# Mutating a nanobody against an acyl carrier protein

The target is an acyl carrier protein from Actinomycetes, possibly one domain of a longer chain. The binder is a 122-residue nanobody.

Target sequence: MRSCAGEDESLDHGGDILDTSFVDLGYDSIALLEAAAFIKREYEVALNDDDIDVQETPQVFLDKVNGVLVRQAAL

Starting nanobody: QVQLQESGGGLVQAGGSLRLSCAASGSIGNILFGGWYRQAPGKEREFVATITVGGRTAYADSVKGRFTISRDNAKNTVYLQMNSLKPEDTAVYYCAVLVLLSSRSLSLAMYWGQGTQVTVSS

Predicted complex (target, then binder):
Amino acid sequence: MRSCAGEDESLDHGGDILDTSFVDLGYDSIALLEAAAFIKREYEVALNDDDIDVQETPQVFLDKVNGVLVRQAAL
Amino acid sequence: QVQLQESGGGLVQAGGSLRLSCAASGSIGNILFGGWYRQAPGKEREFVATITVGGRTAYADSVKGRFTISRDNAKNTVYLQMNSLKPEDTAVYYCAVLVLLSSRSLSLAMYWGQGTQVTVSS
């Protein structure tokens, strides 16, 4: 049974999408810049555009952005 | 805290149409990216279509002109309209979304659906 929570953080079949770069998932750098701009505007956070790299995986991007968001929320 | 509900798959004859839905519910604020991917038996998973927060779309060459991705922000749902289906489109279709969780949670997350079978008979 594949559940929503597994020992591998929920990916369980061909489950390499989090290890696939954004470009291979069908996104370009403009898409990531759009997302970053939305986040900066919505949360007024100092997210650096130089940290945007479409060759990275979603997991790397999530870790970078969540680090900024969590720090600002917890303080 | 976010659940994805995929629906719309099934069996259809070549030339037919199906509409897949991927509804996100729970502590979700915004869908930043939505995408559809598919995997046929014995093959690697392939990109099908994506849509960004700004509404820009991209498609695999094999589906351009036949498939349309769209989104309904009020329902937090991403759709894939599949027309002119071919037996080669037979696969399990997966929805994947990058979401900004509700404004008070202040985090991003990526969710991956369980997949829905699409079977196109000749």
């Amino acid at each position: 049974m594949r559940s929503c929570a597994g020992e591998d953080e929920s990916l369980d079949h061909g489950g390499d999408i989090l290890d696939t770069s954004f470009v291979d998932l069908g996104y370009d750098s403009i898409a990531l810049l759009e997302a970053a701009a939305f986040i900066k505007r919505e949360y007024e956070v100092a997210l650096n555009d130089d940290d945007i790299d479409v060759q990275e995986t979603p997991q790397v991007f999530l870790d970078k952005v969540n680090g900024v968001l969590v720090r600002q929320a917890a303080l | 805290q976010v659940q994805l509900q995929e629906s719309g798959g099934g069996l259809v004859q070549a030339g037919g149409s199906l509409r897949l839905s991927c509804a996100a519910s729970g502590s979700i604020g915004n869908i930043l990216f939505g995408g559809w991917y598919r995997q046929a038996p014995g093959k690697e998973r392939e990109f099908v279509a994506t849509i960004t927060v700004g509404g820009r779309t991209a498609y695999a060459d094999s589906v351009k002109g036949r498939f349309t991705i769209s989104r309904d922000n009020a329902k937090n749902t991403v759709y894939l309209q599949m027309n002119s289906l071919k037996p080669e489109d037979t696969a399990v279709y997966y929805c994947a979304v990058l979401v900004l969780l509700s404004s008070r949670s202040l985090s991003l997350a990526m969710y991956w659906g369980q997949g829905t079978q699409v079977t196109v008979s000749s």

The site is mostly helical. It includes a loop (L25, G26, Y27), two acidic residues (D28, E34) and a hydrophobic surface (F38, I39, Y43, F61, L62, V65). Numbering is sequential along each chain and follows no antibody scheme.

All structures and effects described here come from computation, and none is measured. Each trial mutates the nanobody and is compared with the parent sequence, the best design up to that point.

## Trial 1

I51→L changes a CDR2 residue that only grazes target Y27. Predicted affinity is lower. Leucine is just as distant, while binder V53 loses its packing on target E34 and binder L98 loses target L62, although a few contacts form elsewhere. The effect is probably indirect, with isoleucine helping to position CDR2.

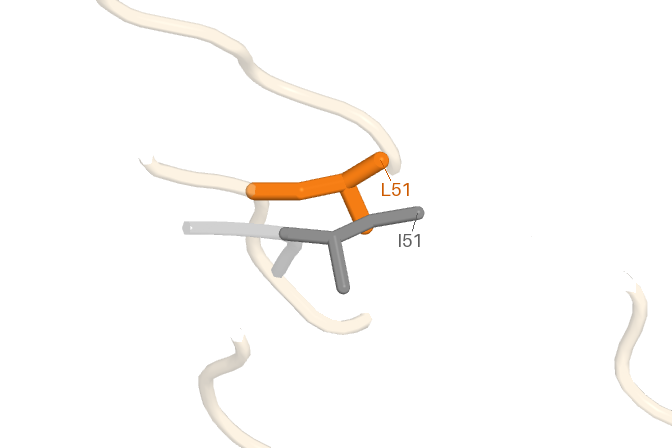
I51→L, with the old side chain gray and the new one orange; target residues, blue in these close-ups, are too distant to appear here. Throughout, dashed lines are the polar contacts of just the one model drawn; a bond that most other predictions lack is treated as absent in the text.

## Trial 2

G54→K and A58→T alter CDR2 residues that lie at the edge of target E34 and G26, respectively. The pair is predicted to be tolerated, with no clear gain, and is not kept. The lysine packs on E34, and binder R56 gains a salt bridge to the same glutamate. Position 54 appears to have room for a side chain.

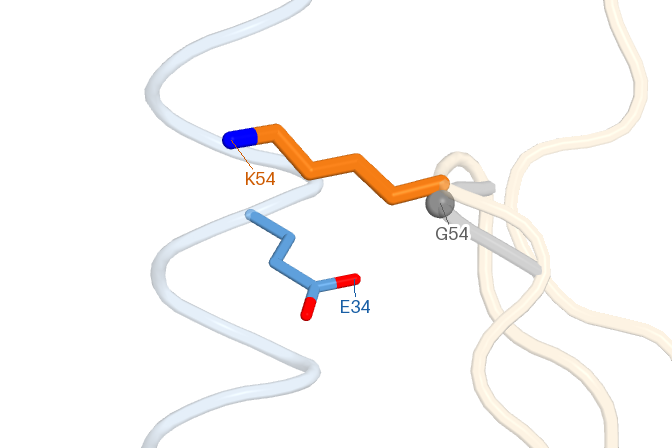
G54→K beside target E34.

## Trial 3

I51→L returns with S103→R in CDR3. The isoleucine skims target Y27, and the serine has no steady partner. The combination is disfavored by the calculation. Arginine scarcely reaches target Y43, and binder V53 again loses target E34. The resemblance to trial 1 suggests that I51→L is enough to explain the loss.

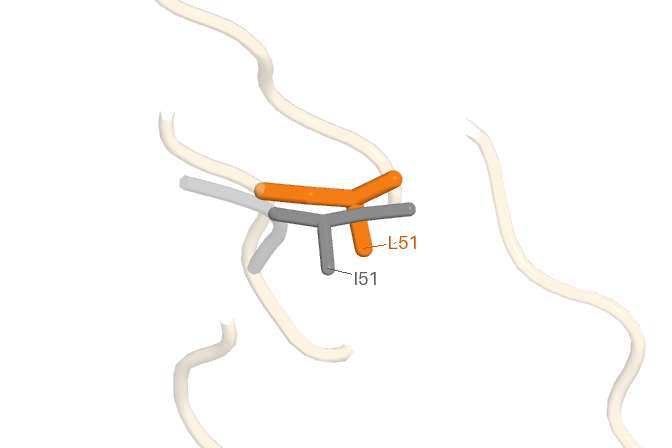
I51→L, with no target residue near enough to draw.

## Trial 4

L106→I and A109→Y both fall in CDR3, where the leucine rests on target Y43 and the alanine brushes target L62. They are predicted to impair binding. Isoleucine reaches target V65 and L69 as well as Y43, while tyrosine finds little to touch. The pose shifts, and binder L32 and L108 both lose target I39. Either mutation could be trading central packing for peripheral contact.

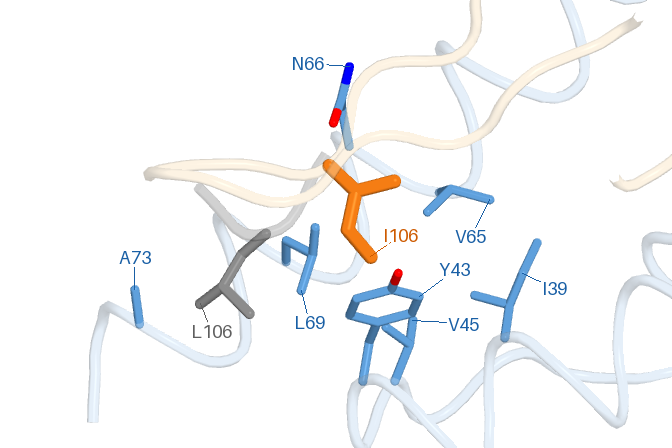
L106→I among target residues including Y43, V65 and L69.

## Trial 5

T50→A removes a CDR2 hydroxyl that hydrogen-bonds to the backbone of target G26, from a residue that also packs on G26 and Y27. It comes with A109→T, at the fringe of target L62. By the model, this variant is far less likely to bind, and no reliable complex emerges. Alanine cannot make the side-chain hydrogen bond, a plausible cause, though A109→T may contribute.

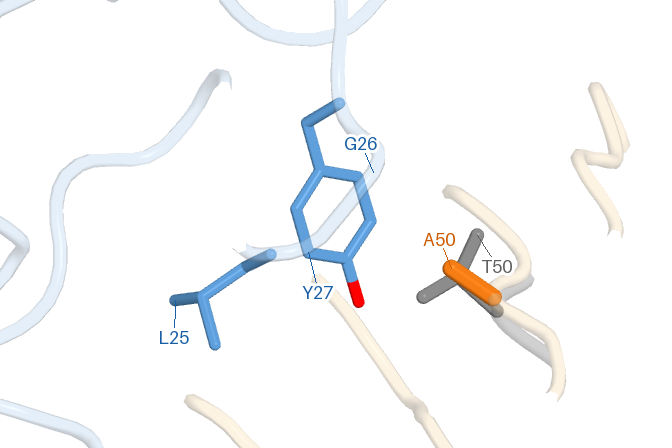
T50→A beside target L25, G26 and Y27.

## Trial 6

L32→Q replaces a CDR1 leucine lying on target F38 and I39. L108→I replaces a CDR3 leucine that packs on target I39, F61, L62 and V65 and makes a backbone hydrogen bond to N66. Predicted affinity is much lower, and the pose is uncertain. Placing a polar amide against a hydrophobic patch seems the greater disturbance, but this trial cannot separate the two.

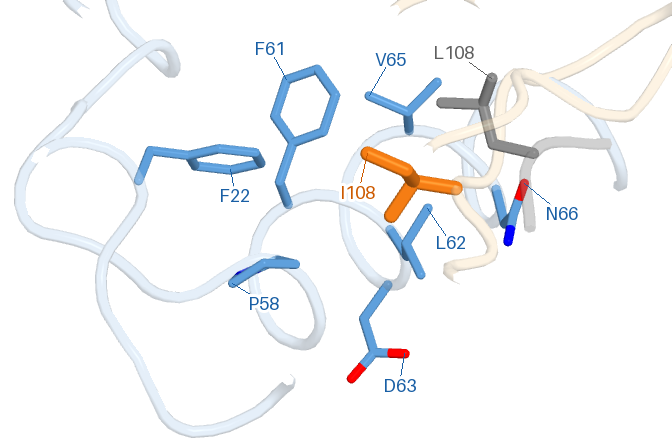
L108→I overlaid on the parent pose, near target F61, L62, V65 and N66.

## Trial 7

F33→I replaces a CDR1 ring that contacts target F22, Y27, A31, L32 and A35, while S103→W enlarges a residue with no steady contact. Predicted affinity is essentially unchanged, and the parent sequence stays. The nanobody docks differently, however: isoleucine lies on target L62 and V65, and tryptophan on target L11, I17, Y27 and P58. The tie therefore says little about either residue in the original pose.

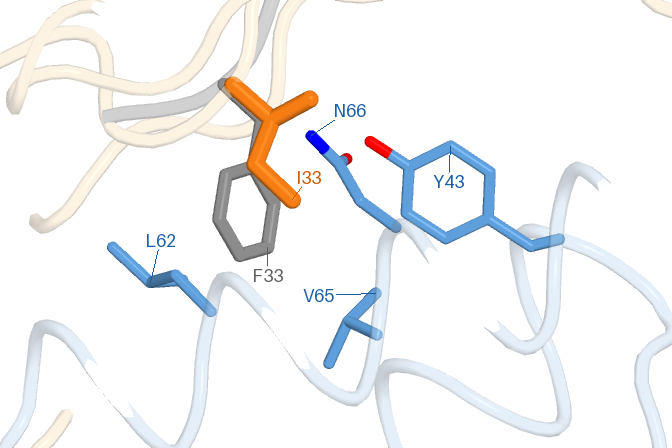
F33→I with the old binder overlaid on the new pose, near target Y43, L62, V65 and N66.

## Trial 8

F33→L changes the same ring, seated between target F22, Y27 and their helical neighbors. L106→S shortens the residue on target Y43. Together they are predicted to improve binding, and both enter the parent sequence.

Leucine keeps target F22, Y27 and A31, while serine makes only glancing contacts. CDR2 engages target E34 more closely, through packing by T52, a backbone hydrogen bond from G54 and a salt bridge from R56. Less bulk may let the nanobody settle better, though neither mutation can be credited alone.

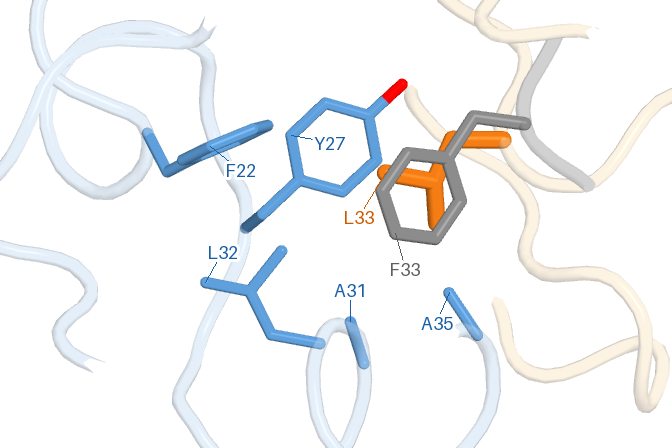
F33→L among target F22, Y27, A31, L32 and A35.

## Trial 9

G34→D adds a side chain where the CDR1 backbone hydrogen-bonds to target Y27. R104→Y changes a CDR3 residue with no lasting contact. The pair is predicted to be severely damaging, leaving no dependable pose. The aspartate is the likelier cause, since such a close backbone approach may leave room only for glycine.

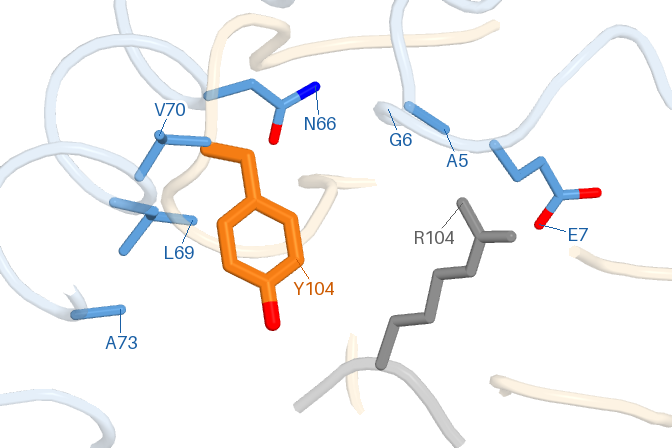
R104→Y overlaid on the parent pose, near target N66, L69, V70 and A73.

## Trial 10

T50→D changes the threonine bonded to the backbone of target G26, and L108→Y changes the leucine nestled among target I39, F61, L62 and V65. The calculation strongly disfavors the variant and gives no trustworthy complex. Aspartate would bury a charge and cannot ordinarily donate a hydrogen bond, while tyrosine may overfill the hydrophobic site. Either could suffice.

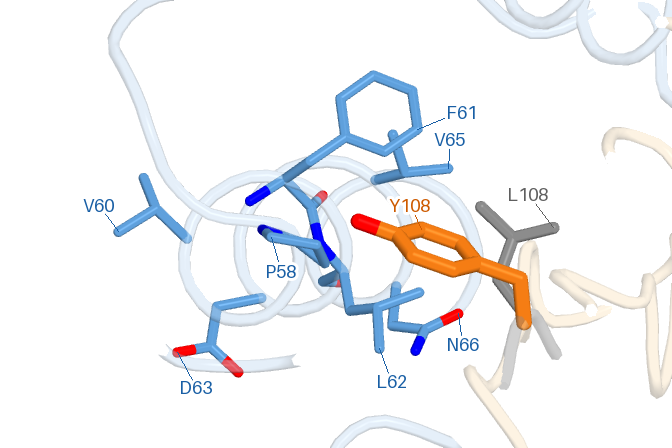
L108→Y overlaid on the parent pose, near target F61, L62 and V65.

## Trial 11

G54→L replaces the glycine whose backbone now bonds to target E34. L108→I again changes the residue among target I39, F61, L62 and V65. This pair is predicted to be advantageous, and both mutations are carried forward.

L54 packs on target E34, presumably against the nonpolar part of its side chain, in place of the hydrogen bond. I108 preserves the leucine's contacts, including the backbone bond to target N66. The source of the gain is unresolved, but the acceptance of isoleucine here points to L32→Q as the problem in trial 6.

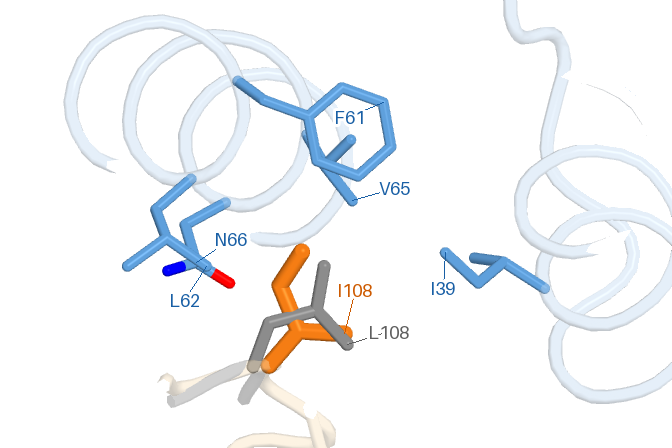
L108→I among target I39, F61, L62, V65 and N66.

## Trial 12

G35→I enlarges a CDR1 residue that just reaches target Y27. R56→Q neutralizes the CDR2 arginine that forms salt bridges with target D28 and E34 and packs on I30. Predicted affinity is far lower. Glutamine loses both salt bridges. Isoleucine packs on target L25, while binder Y37 loses its packing and hydrogen bond there. Lost charge pairing and displacement of Y37 probably both matter.

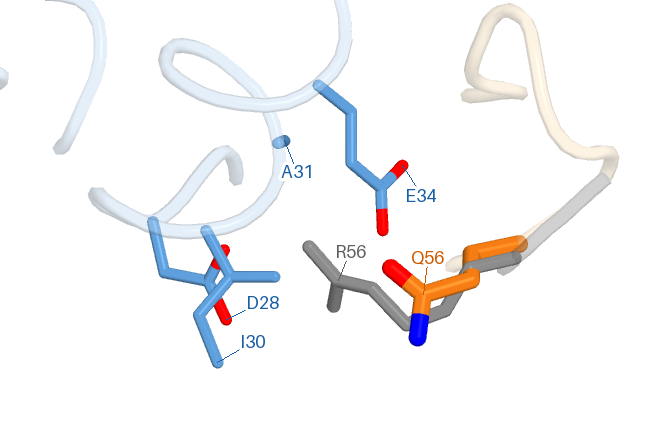
R56→Q beside target D28, I30, A31 and E34.

## Trial 13

S106→G removes a CDR3 side chain that, in the current parent sequence, packs on target Y43. The mutation is favored by the calculation and is kept. Glycine hardly contacts the target, but binder S103 gains a backbone hydrogen bond to Y43, and binder L32 packs on target A35. A smaller, more flexible residue likely lets the loop approach Y43 with its backbone.

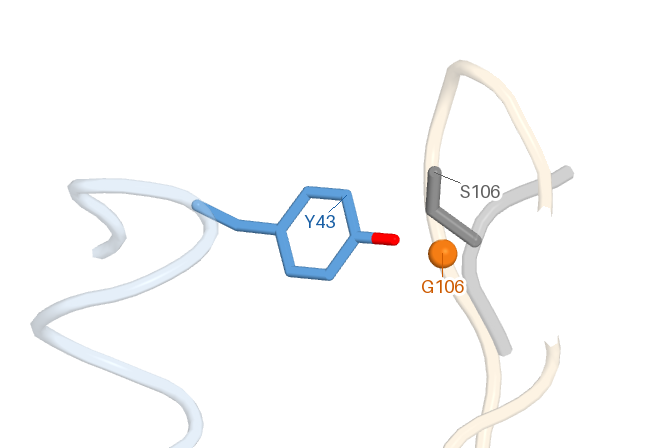
S106→G beside target Y43.

## Trial 14

N30→S shortens a CDR1 residue on target F38, and G106→L restores the original leucine where glycine only skirts target Y43 and L69. The variant is less likely to bind, by the model. Serine retains F38 and leucine packs on Y43, but both contacts gained in trial 13 disappear, with binder L101 bonding to Y43 instead of S103. This fits a preference for little bulk at 106, although N30→S may share the blame.

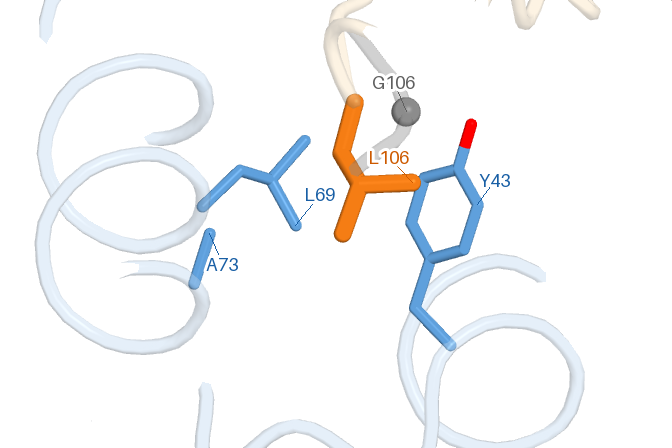
G106→L with the old binder overlaid on the new pose, near target Y43, L69 and A73.

## Trial 15

T52→K replaces a CDR2 threonine that packs on target A31 and hydrogen-bonds to E34. This single mutation is predicted to impair binding greatly. Lysine lies against target Y27 and A31, losing the hydrogen bond and forming no salt bridge. Framework residues R45 and W112 also lose target I17 and L18, respectively. A positive charge near a glutamate seems to be no substitute for a short side chain that fits.

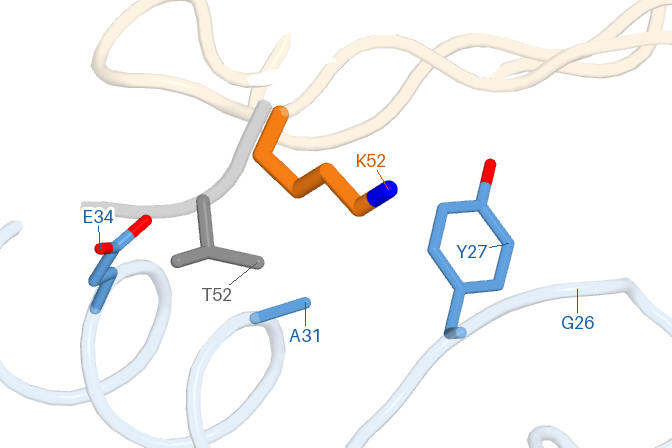
T52→K among target G26, Y27, A31 and E34.

## Trial 16

L33→V shortens the residue on target F22, Y27 and A31, and L54→I reshapes the one on target E34. Predicted affinity drops steeply, with no reliable pose. Both new side chains branch at the β-carbon, which crowds the backbone. Valine may also fall short of F22, but the two effects cannot be separated.

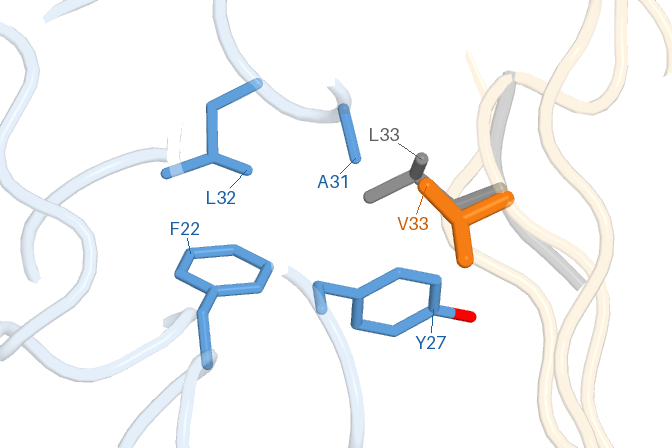
L33→V overlaid on the parent pose, near target F22, Y27, A31 and L32.

## Trial 17

L33→I revisits the leucine on target F22, Y27 and A31, while A96→P changes a residue on target I17 at the base of CDR3. The pair is heavily disfavored by the calculation. Proline keeps I17, but isoleucine loses F22, and the hydrogen bonds from binder G34 and T50 to the target loop vanish. β-branching at 33 may unsettle this pose, consistent with trials 7 and 16, though proline could also distort the backbone.

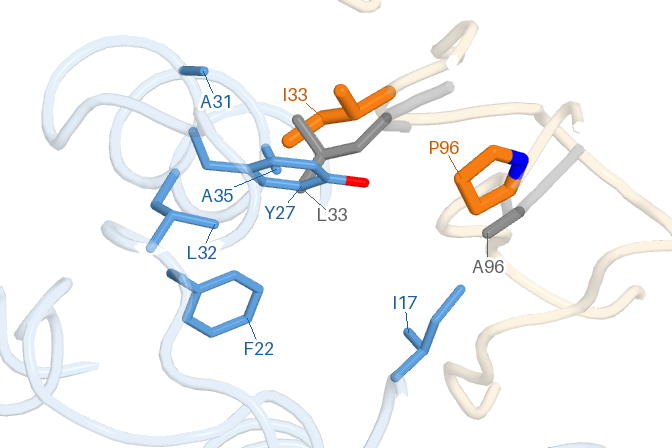
L33→I and A96→P near target I17, F22, Y27 and A31.

## Trial 18

G34→I puts a branched side chain on the residue whose backbone bonds to target Y27. R56→K replaces the arginine bridging target D28 and E34. The model finds this variant much less likely to bind and cannot place it with confidence. As in trial 9, a side chain at 34 may not fit. Lysine keeps the charge but may span two carboxylates less well than arginine.

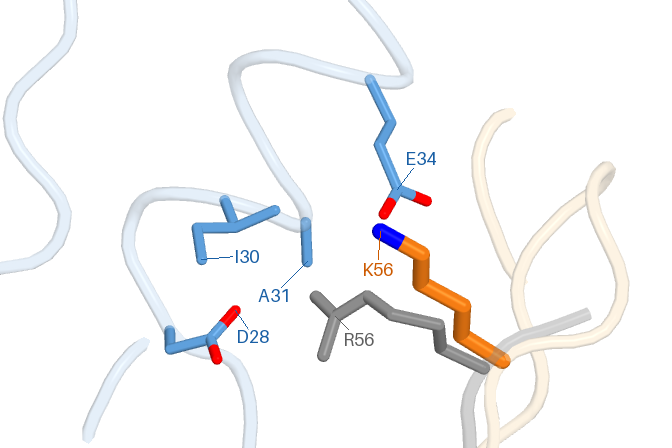
R56→K overlaid on the parent pose, near target D28, I30, A31 and E34.

## The resulting design and the target's preferences

The best design comes from trial 13 and carries F33→L, G54→L, L106→G and L108→I. Its predicted affinity is far higher than that of the starting nanobody, and its interface is modelled with confidence.

Final nanobody: QVQLQESGGGLVQAGGSLRLSCAASGSIGNILLGGWYRQAPGKEREFVATITVLGRTAYADSVKGRFTISRDNAKNTVYLQMNSLKPEDTAVYYCAVLVLLSSRSGSIAMYWGQGTQVTVSS

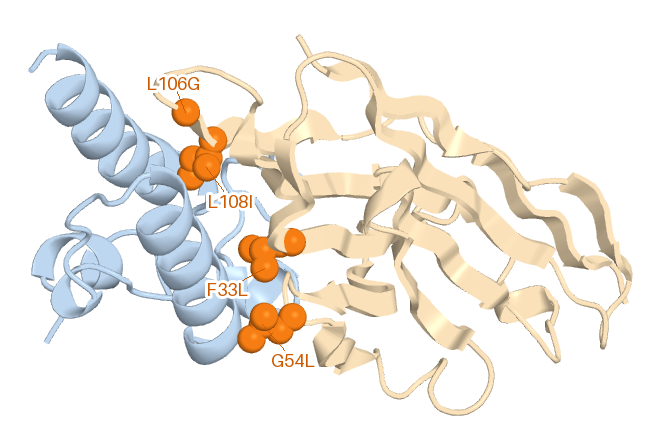
The final complex, with the target pale blue, the binder pale orange and side chains that differ from the start as orange spheres.

The predictions favor a close, hydrogen-bonded fit to the target's L25–Y27 loop, supplied by binder G34, Y37 and T50. At target E34 they favor a short hydrogen-bonding residue, binder T52, alongside R56, which also pairs with target D28. Binder L54 adds packing there.

The hydrophobic surfaces appear to suit medium-sized aliphatic side chains: leucine at binder 32 against target F38 and I39, leucine at 33 against target F22 and Y27, and isoleucine or leucine at 108 against target F61, L62 and V65. Near target Y43, glycine is preferred at binder 106, even though larger residues make more direct contact.

Single mutations argue against lysine at binder 52 and leucine at 51. Paired mutations argue, less certainly, against side chains at 34 or 35, a polar residue at 32, β-branching at 33, tyrosine at 108, and replacing T50 or R56.